# Reading a Nanobody Interface with Bacterial Glutaredoxin

A histidine on a β-strand marks this site on bacterial glutaredoxin, a small redox protein. The starting nanobody's CDR3 loop packs around that histidine and hydrogen-bonds to its backbone. All structures and binding effects here are computed, and only experiments could confirm them.

Target sequence: MKKFTIYTTNVCPYCVRAKALFDRKGFAYDELNAEDAKIREEMLAKSGGMRTVPQIFLGHIHIGGCDELYALEKDGKLDGMVEG

Starting nanobody: QVQLVETGGGLVQPGGSLRLSCTASGFTFDDYSDNWVRQAPGKGLEWLSSIHLEVNLILYADSVKGRFTISRDNAKNTLYLQMNSLQPDDTAVYFCAKGIGIMTIRTMQYWGQGTQVTVSS

This is the structural model for those sequences.
């Protein structure tokens, strides 16, 4: 079973929406707050320089942000990816 | 050291088909997604399709869904894109790319040189 990582900030409506999907589906995730400078640097390195939140990973796979996560759910892909 | 090489581009009439190939060499780690991305004249990069067998994933952009098919021959270390029902708007340079991103171009780390596809009467 693969686990999500989501990079967030304190005020982030799209982060809230992404986490709501994780919670609704019962998906496990670690949340990293990019207000911390070290976490922000990690996010930038892993995302190829993207500064926006959320940034979402499933294991090594970079999914993107909230829109990409919801697109995968709409296409019925997320359950299979998590079970993998 | 690592290399991706696209072939199969060319001129085709509207409604026609092409199959693109991308041969990978030099990779010792290969838990990457394999991707097709295109760049139309004067435009930015457009993600088209991703395949990642470890997570049971095949994805298509809405613009090509139903017309394009991504596949992979692991014995030949080759990625394919079968393109059917081609239209003038499909004219672009087509790239294969490997990386951790599935729809996110910024995290596709390795790129081929691209192959030109031109759809014209």
């Amino acid at each position: 079973m693969k686990k999500f990582t989501i990079y967030t900030t304190n005020v982030c409506p799209y982060c809230v929406r992404a986490k709501a999907l994780f919670d609704r589906k019962g998906f496990a995730y670690d949340e990293l707050n990019a207000e911390d400078a070290k976490i922000r640097e990690e996010m930038l390195a892993k995302s190829g320089g993207m500064r926006t939140v959320p940034q979402i990973f499933l294991g090594h796979i970079h999914i993107g942000g909230c829109d990409e996560l919801y697109a995968l759910e709409k296409d019925g892909k997320l359950d299979g990816m998590v079970e993998g | 050291q690592v290399q991706l090489v696209e072939t199969g581009g060319g001129l085709v009439q509207p409604g026609g088909s092409l199959r693109l190939s991308c041969t990978a060499s030099g990779f010792t780690f290969d838990d990457y997604s394999d991707n097709w991305v295109r760049q139309a004249p004067g435009k930015g990069l457009e993600w088209l399709s991703s395949i990642h067998l470890e997570v049971n994933l095949i994805l298509y952009a809405d613009s090509v869904k139903g017309r394009f098919t991504i596949s992979r021959d692991n014995a030949k270390n080759t990625l394919y894109l079968q393109m059917n029902s081609l239209q003038p708007d499909d004219t672009a340079v087509y790239f294969c790319a490997k990386g951790i991103g599935i729809m996110t171009i910024r995290t596709m780390q390795y790129w081929g040189q691209g192959t030109q596809v031109t759809v014209s009467s």

The histidine is target His62. Numbering runs sequentially along each chain, without an antibody scheme. Each variant makes one swap in the running best, and residues belong to the nanobody unless marked as the target's.

## 1. Tyrosine in place of Ile58

Problem: Is tyrosine in place of Ile58, in CDR2, an improvement or a regression?

Solution: Neither; predicted binding is on par with the start, which remains the running best. Both residues hydrogen-bond to target Lys77 through their backbone, so the side chain probably matters little.

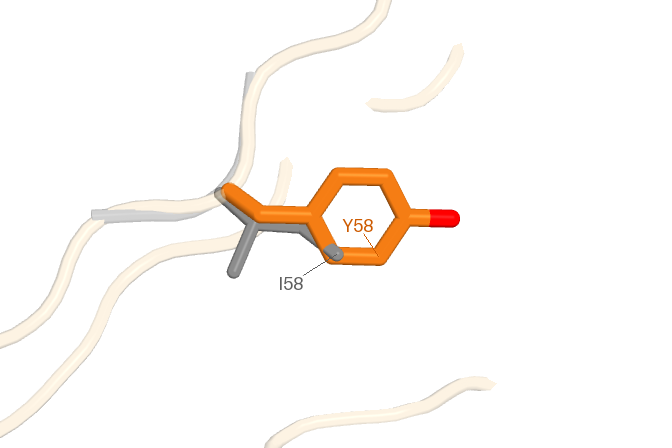
Tyrosine (orange) in place of Ile58 (gray), with no target residue (blue in other close-ups) near enough to draw. Dashes in these pictures mark polar contacts in a single prediction; some don't hold up in repeat predictions, and the text doesn't count them.

## 2. Methionine in place of Ile102

Problem: Would methionine in place of Ile102, in CDR3, disrupt binding?

Solution: Yes, predicted binding is severely disrupted. Isoleucine nestles against target Ile61, Ile63 and Leu72 and pairs backbones with target His62. The variant cannot be placed reliably, but the result suggests this hydrophobic patch prefers a branched side chain to a longer, flexible one.

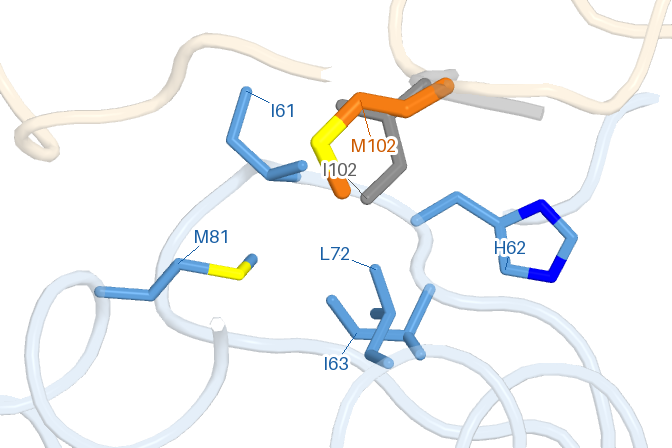
Methionine in place of Ile102, with target Ile61, His62, Ile63 and Leu72.

## 3. Asparagine in place of Leu57

Problem: Should asparagine in place of Leu57, in CDR2, be avoided?

Solution: Yes, predicted binding drops sharply. Leucine rests against target Met81, while the variant finds no dependable arrangement. A polar amide is probably a poor partner for that greasy side chain.

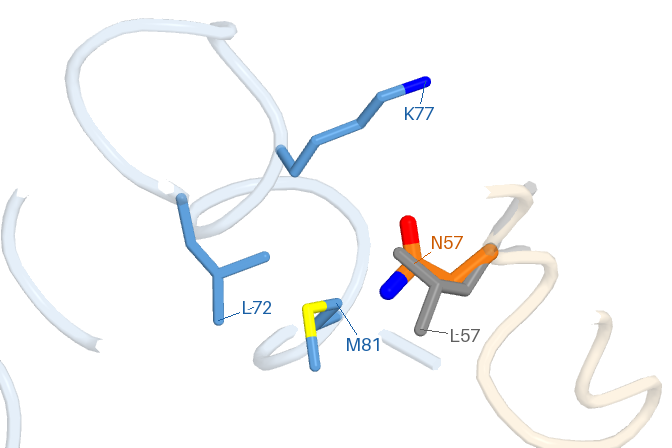
Asparagine in place of Leu57, with target Leu72, Lys77 and Met81.

## 4. Asparagine in place of Arg106

Problem: Is asparagine in place of Arg106, in CDR3, bad news for binding?

Solution: No, good news: predicted binding rises, and this becomes the running best. Asparagine keeps arginine's hydrogen bond to the target Gly48 backbone and its contact with target Met50, and adds packing against that glycine. Elsewhere, Asp31 gains a hydrogen bond to target His60. The shorter polar side chain may fit this target loop more snugly.

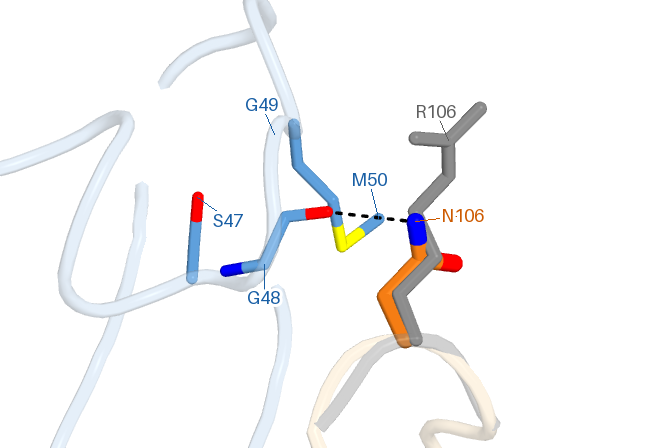
Asparagine in place of Arg106, with target Ser47, Gly48, Gly49 and Met50.

## 5. Valine in place of Ile58

Problem: Is valine in place of Ile58 an improvement or a regression?

Solution: Neither; it is predicted to perform on par and is not kept. The backbone hydrogen bond to target Lys77 persists, and Asp31 loses its packing against target His60 at no evident cost.

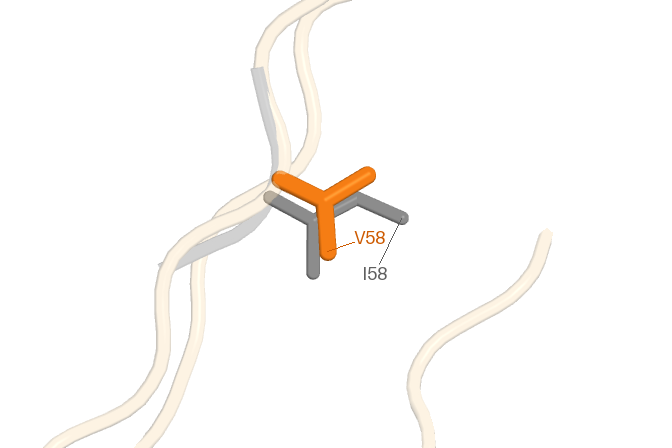
Valine in place of Ile58, with no target residue near enough to draw.

## 6. Lysine in place of Ile100

Problem: Would lysine in place of Ile100, in CDR3, disrupt binding?

Solution: Yes, modelled binding falls steeply. Lysine retains the backbone pairing with target His62 but loses isoleucine's packing against target His60 and His62. Ile102 also leaves target Ile61, and Thr104 and Thr107 lose hydrogen bonds. Backbone pairing apparently needs support from a compact hydrophobic side chain.

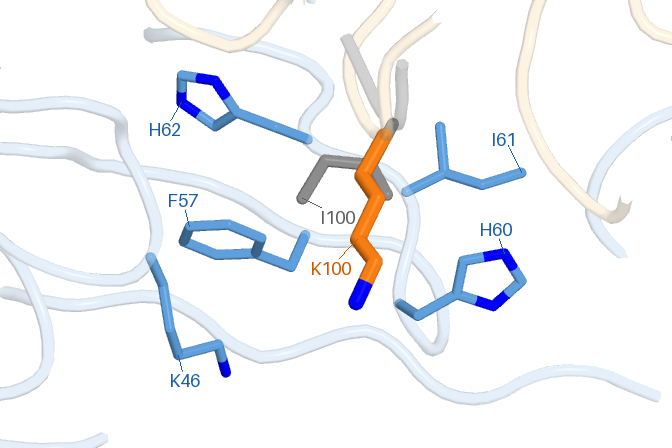
Lysine in place of Ile100, with target Lys46, Phe57, His60 and His62.

## 7. Leucine in place of Thr107

Problem: Should leucine in place of Thr107, in CDR3, be avoided?

Solution: Yes, computed binding drops heavily. Both residues touch target Ser47 and His62, but leucine has no hydroxyl, and the hydrogen bond to that histidine disappears. Val55, Leu57 and Ile100 lose contacts too, so extra bulk may compound the loss.

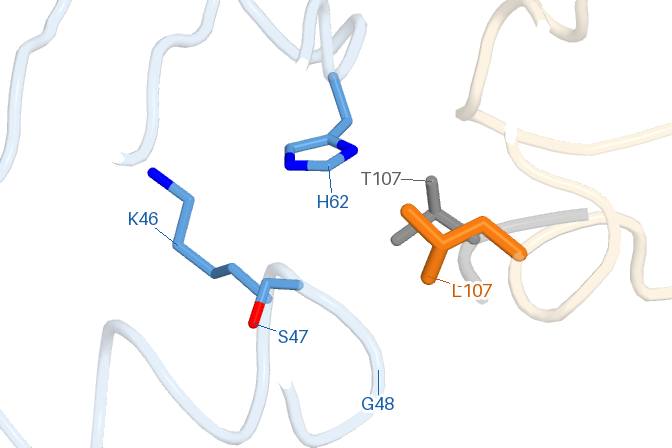
Leucine in place of Thr107, with target Lys46, Ser47, Gly48 and His62.

## 8. Asparagine in place of Gly101

Problem: Is asparagine in place of Gly101, in CDR3, bad news for binding?

Solution: Yes, predicted binding suffers badly. Glycine only grazes target His62, and the variant's placement is too uncertain to read. The loop may need glycine's small size or unusual backbone freedom.

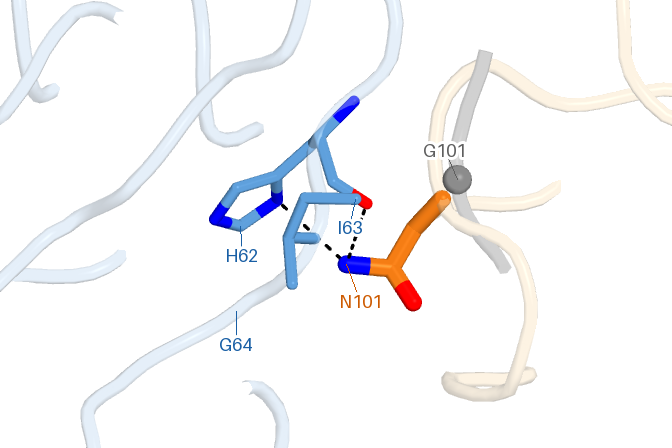
Asparagine in place of Gly101, with target His62, Ile63 and Gly64.

## 9. Valine in place of Leu57

Problem: Is valine in place of Leu57 an improvement or a regression?

Solution: A predicted improvement, and the new running best. Valine touches target Lys77 and Met81, as leucine does just before the swap. Ile102 gains contact with target Met81, Thr104 trades a hydrogen bond to the target Ile63 backbone for one to target His62, and Asn106 loses its packing against target Gly48. A smaller residue that is still hydrophobic may let the loops settle better.

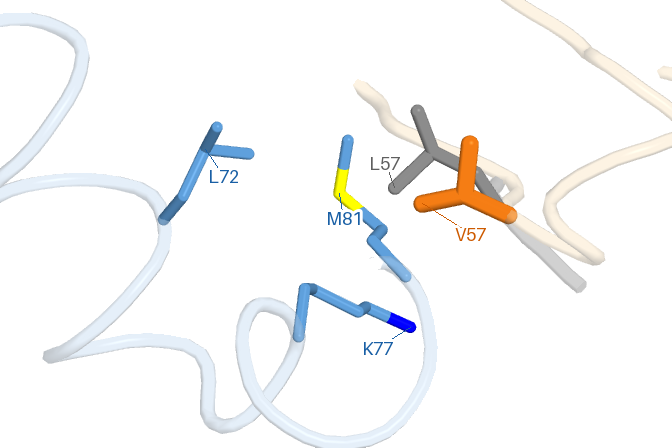
Valine in place of Leu57, with target Leu72, Lys77 and Met81.

## 10. Asparagine in place of Gly101, alongside Val57

Problem: With Val57 present, would asparagine in place of Gly101 disrupt binding?

Solution: Yes, predicted binding is again severely disrupted. Glycine's faint contact with target His62 gives way to a complex that cannot be modelled confidently. The CDR2 swap does not seem to relax this constraint.

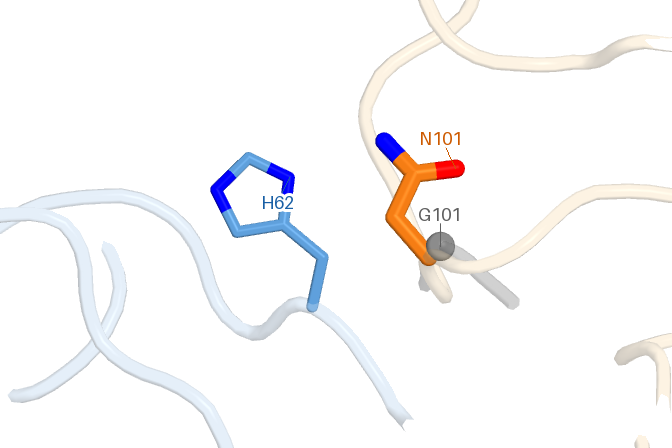
Asparagine in place of Gly101, with target His62.

## 11. Aspartate in place of Leu59

Problem: Should aspartate in place of Leu59, in CDR2, be avoided?

Solution: Yes, expected binding plunges. Leucine lies against target Leu72 and Lys77. Aspartate could in principle pair with that lysine, but no trustworthy arrangement emerges, suggesting that nonpolar packing matters more here.

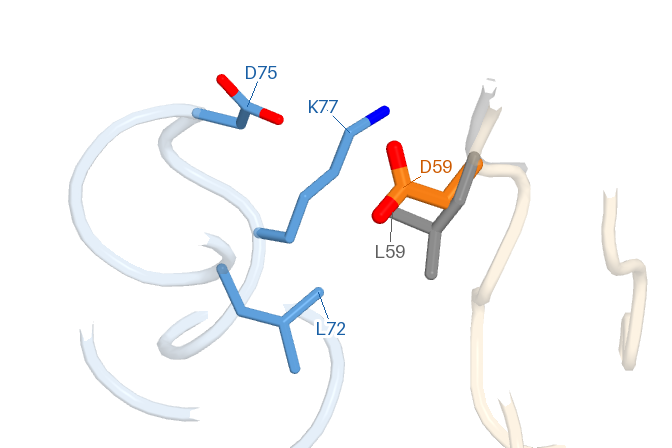
Aspartate in place of Leu59, with target Leu72, Asp75 and Lys77.

## 12. Valine in place of Ile58, alongside Val57

Problem: With Val57 next door, is valine in place of Ile58 bad news?

Solution: No, the prediction is neutral, and Ile58 stays. The hydrogen bond to target Lys77 again survives, as befits a contact made by the backbone.

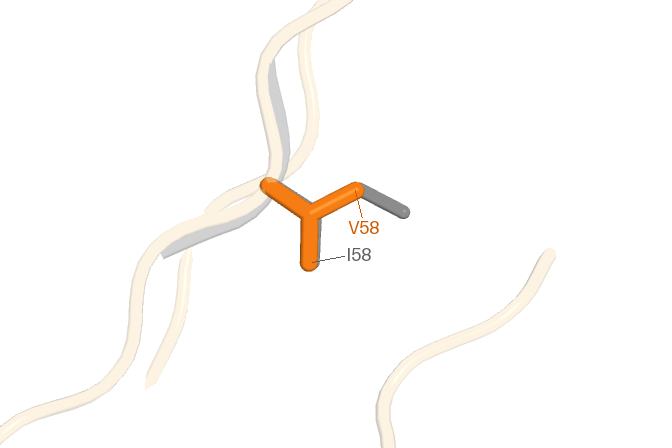
Valine in place of Ile58, with no target residue within drawing range.

## 13. Tyrosine in place of His52

Problem: Is tyrosine in place of His52, in CDR2, an improvement or a regression?

Solution: A predicted regression. Tyrosine keeps histidine's contact with target Ile61 and adds a hydrogen bond to target His60, while Ile102 and Asn106 gain packing. These contacts do not explain the decline.

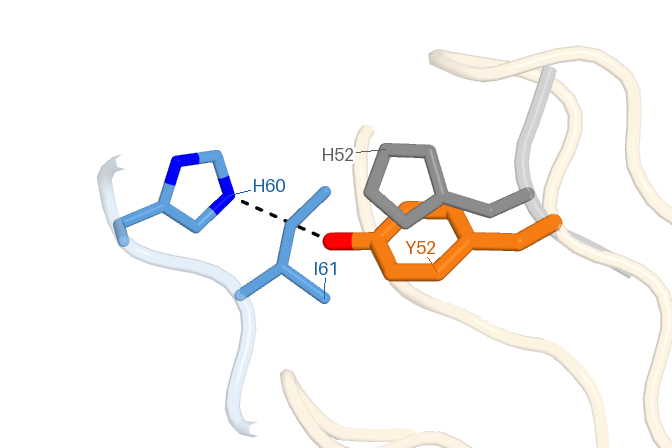
Tyrosine in place of His52, with target His60 and Ile61.

## 14. Lysine in place of Gly101

Problem: Would lysine in place of Gly101 disrupt binding?

Solution: Yes, computed binding is far weaker. Glycine merely brushes target His62, yet lysine, like asparagine, leaves no reliable placement. Two different side chains failing alike points to a need for glycine itself.

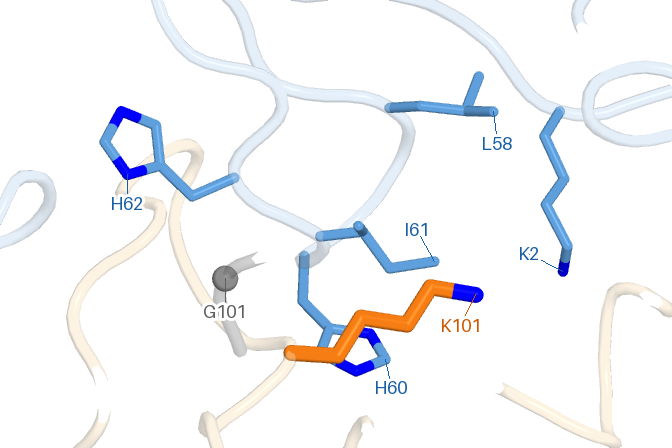
Lysine in place of Gly101, overlaid on the earlier design's pose, with target His60, Ile61 and His62.

## 15. Asparagine in place of Val55

Problem: Should asparagine in place of Val55, in CDR2, be avoided?

Solution: Yes, predicted binding drops. Valine's packing against target Lys2, Ile61 and Met81 is exchanged for a hydrogen bond to that lysine. Asn56 gains contacts with target Gly80, but His52, Val57 and Ile102 each lose packing. The new interactions apparently cannot repay the lost hydrophobic ones.

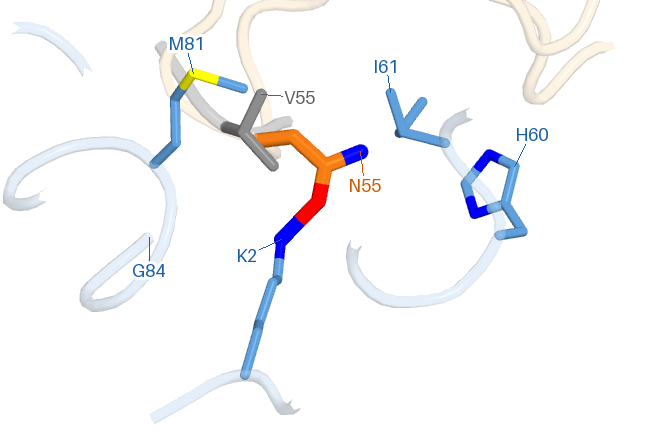
Asparagine in place of Val55, with target Lys2, Ile61 and Met81.

## 16. Tyrosine in place of Asn106

Problem: Is tyrosine in place of Asn106 bad news for binding?

Solution: Yes, modelled binding suffers greatly. Tyrosine still touches target Met50 but lacks the hydrogen bond to the target Gly48 backbone that both asparagine and arginine make. Its bulky ring probably cannot position a donor there.

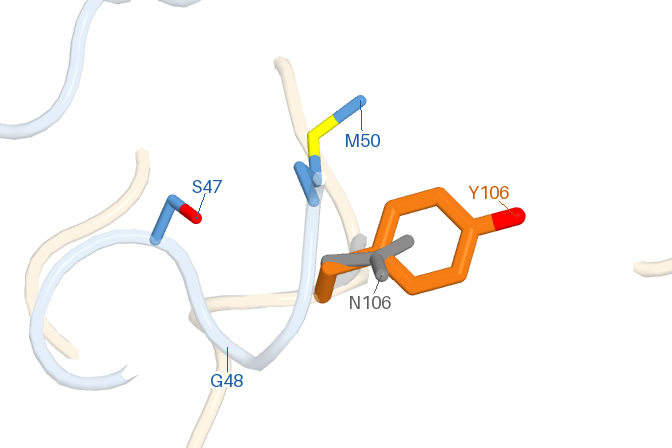
Tyrosine in place of Asn106, with target Ser47, Gly48 and Met50.

## What this target wants

The overall best carries valine in place of Leu57 and asparagine in place of Arg106. It is predicted to bind far better than the start, with moderate confidence in the modelled interface.

Final nanobody: QVQLVETGGGLVQPGGSLRLSCTASGFTFDDYSDNWVRQAPGKGLEWLSSIHLEVNVILYADSVKGRFTISRDNAKNTLYLQMNSLQPDDTAVYFCAKGIGIMTINTMQYWGQGTQVTVSS

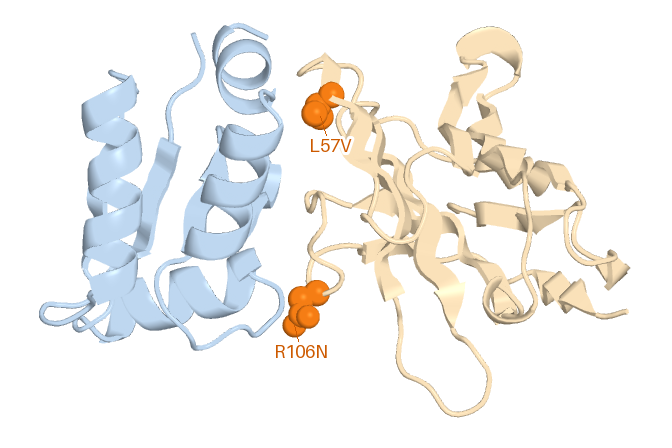
The final complex, with the target pale blue, the nanobody pale orange, and its Val57 and Asn106 side chains as orange spheres.

Around target His62, the predictions favor a CDR3 with isoleucines at 100 and 102, glycine between them, and a hydrogen-bonding threonine at 107. At 106, they favor a compact donor for the target Gly48 backbone.

In CDR2, they favor aliphatic residues at 55, 57 and 59 against the surface formed by target Ile61, Leu72, Lys77 and Met81, with valine the best tried at 57. Histidine is preferred to tyrosine at 52, while 58 binds through its backbone and tolerates both alternatives tried.

The predictions argue against polar or charged replacements at the hydrophobic contacts, methionine at 102, a side chain at 101, and bulky swaps that sacrifice the hydrogen bond at 106 or 107.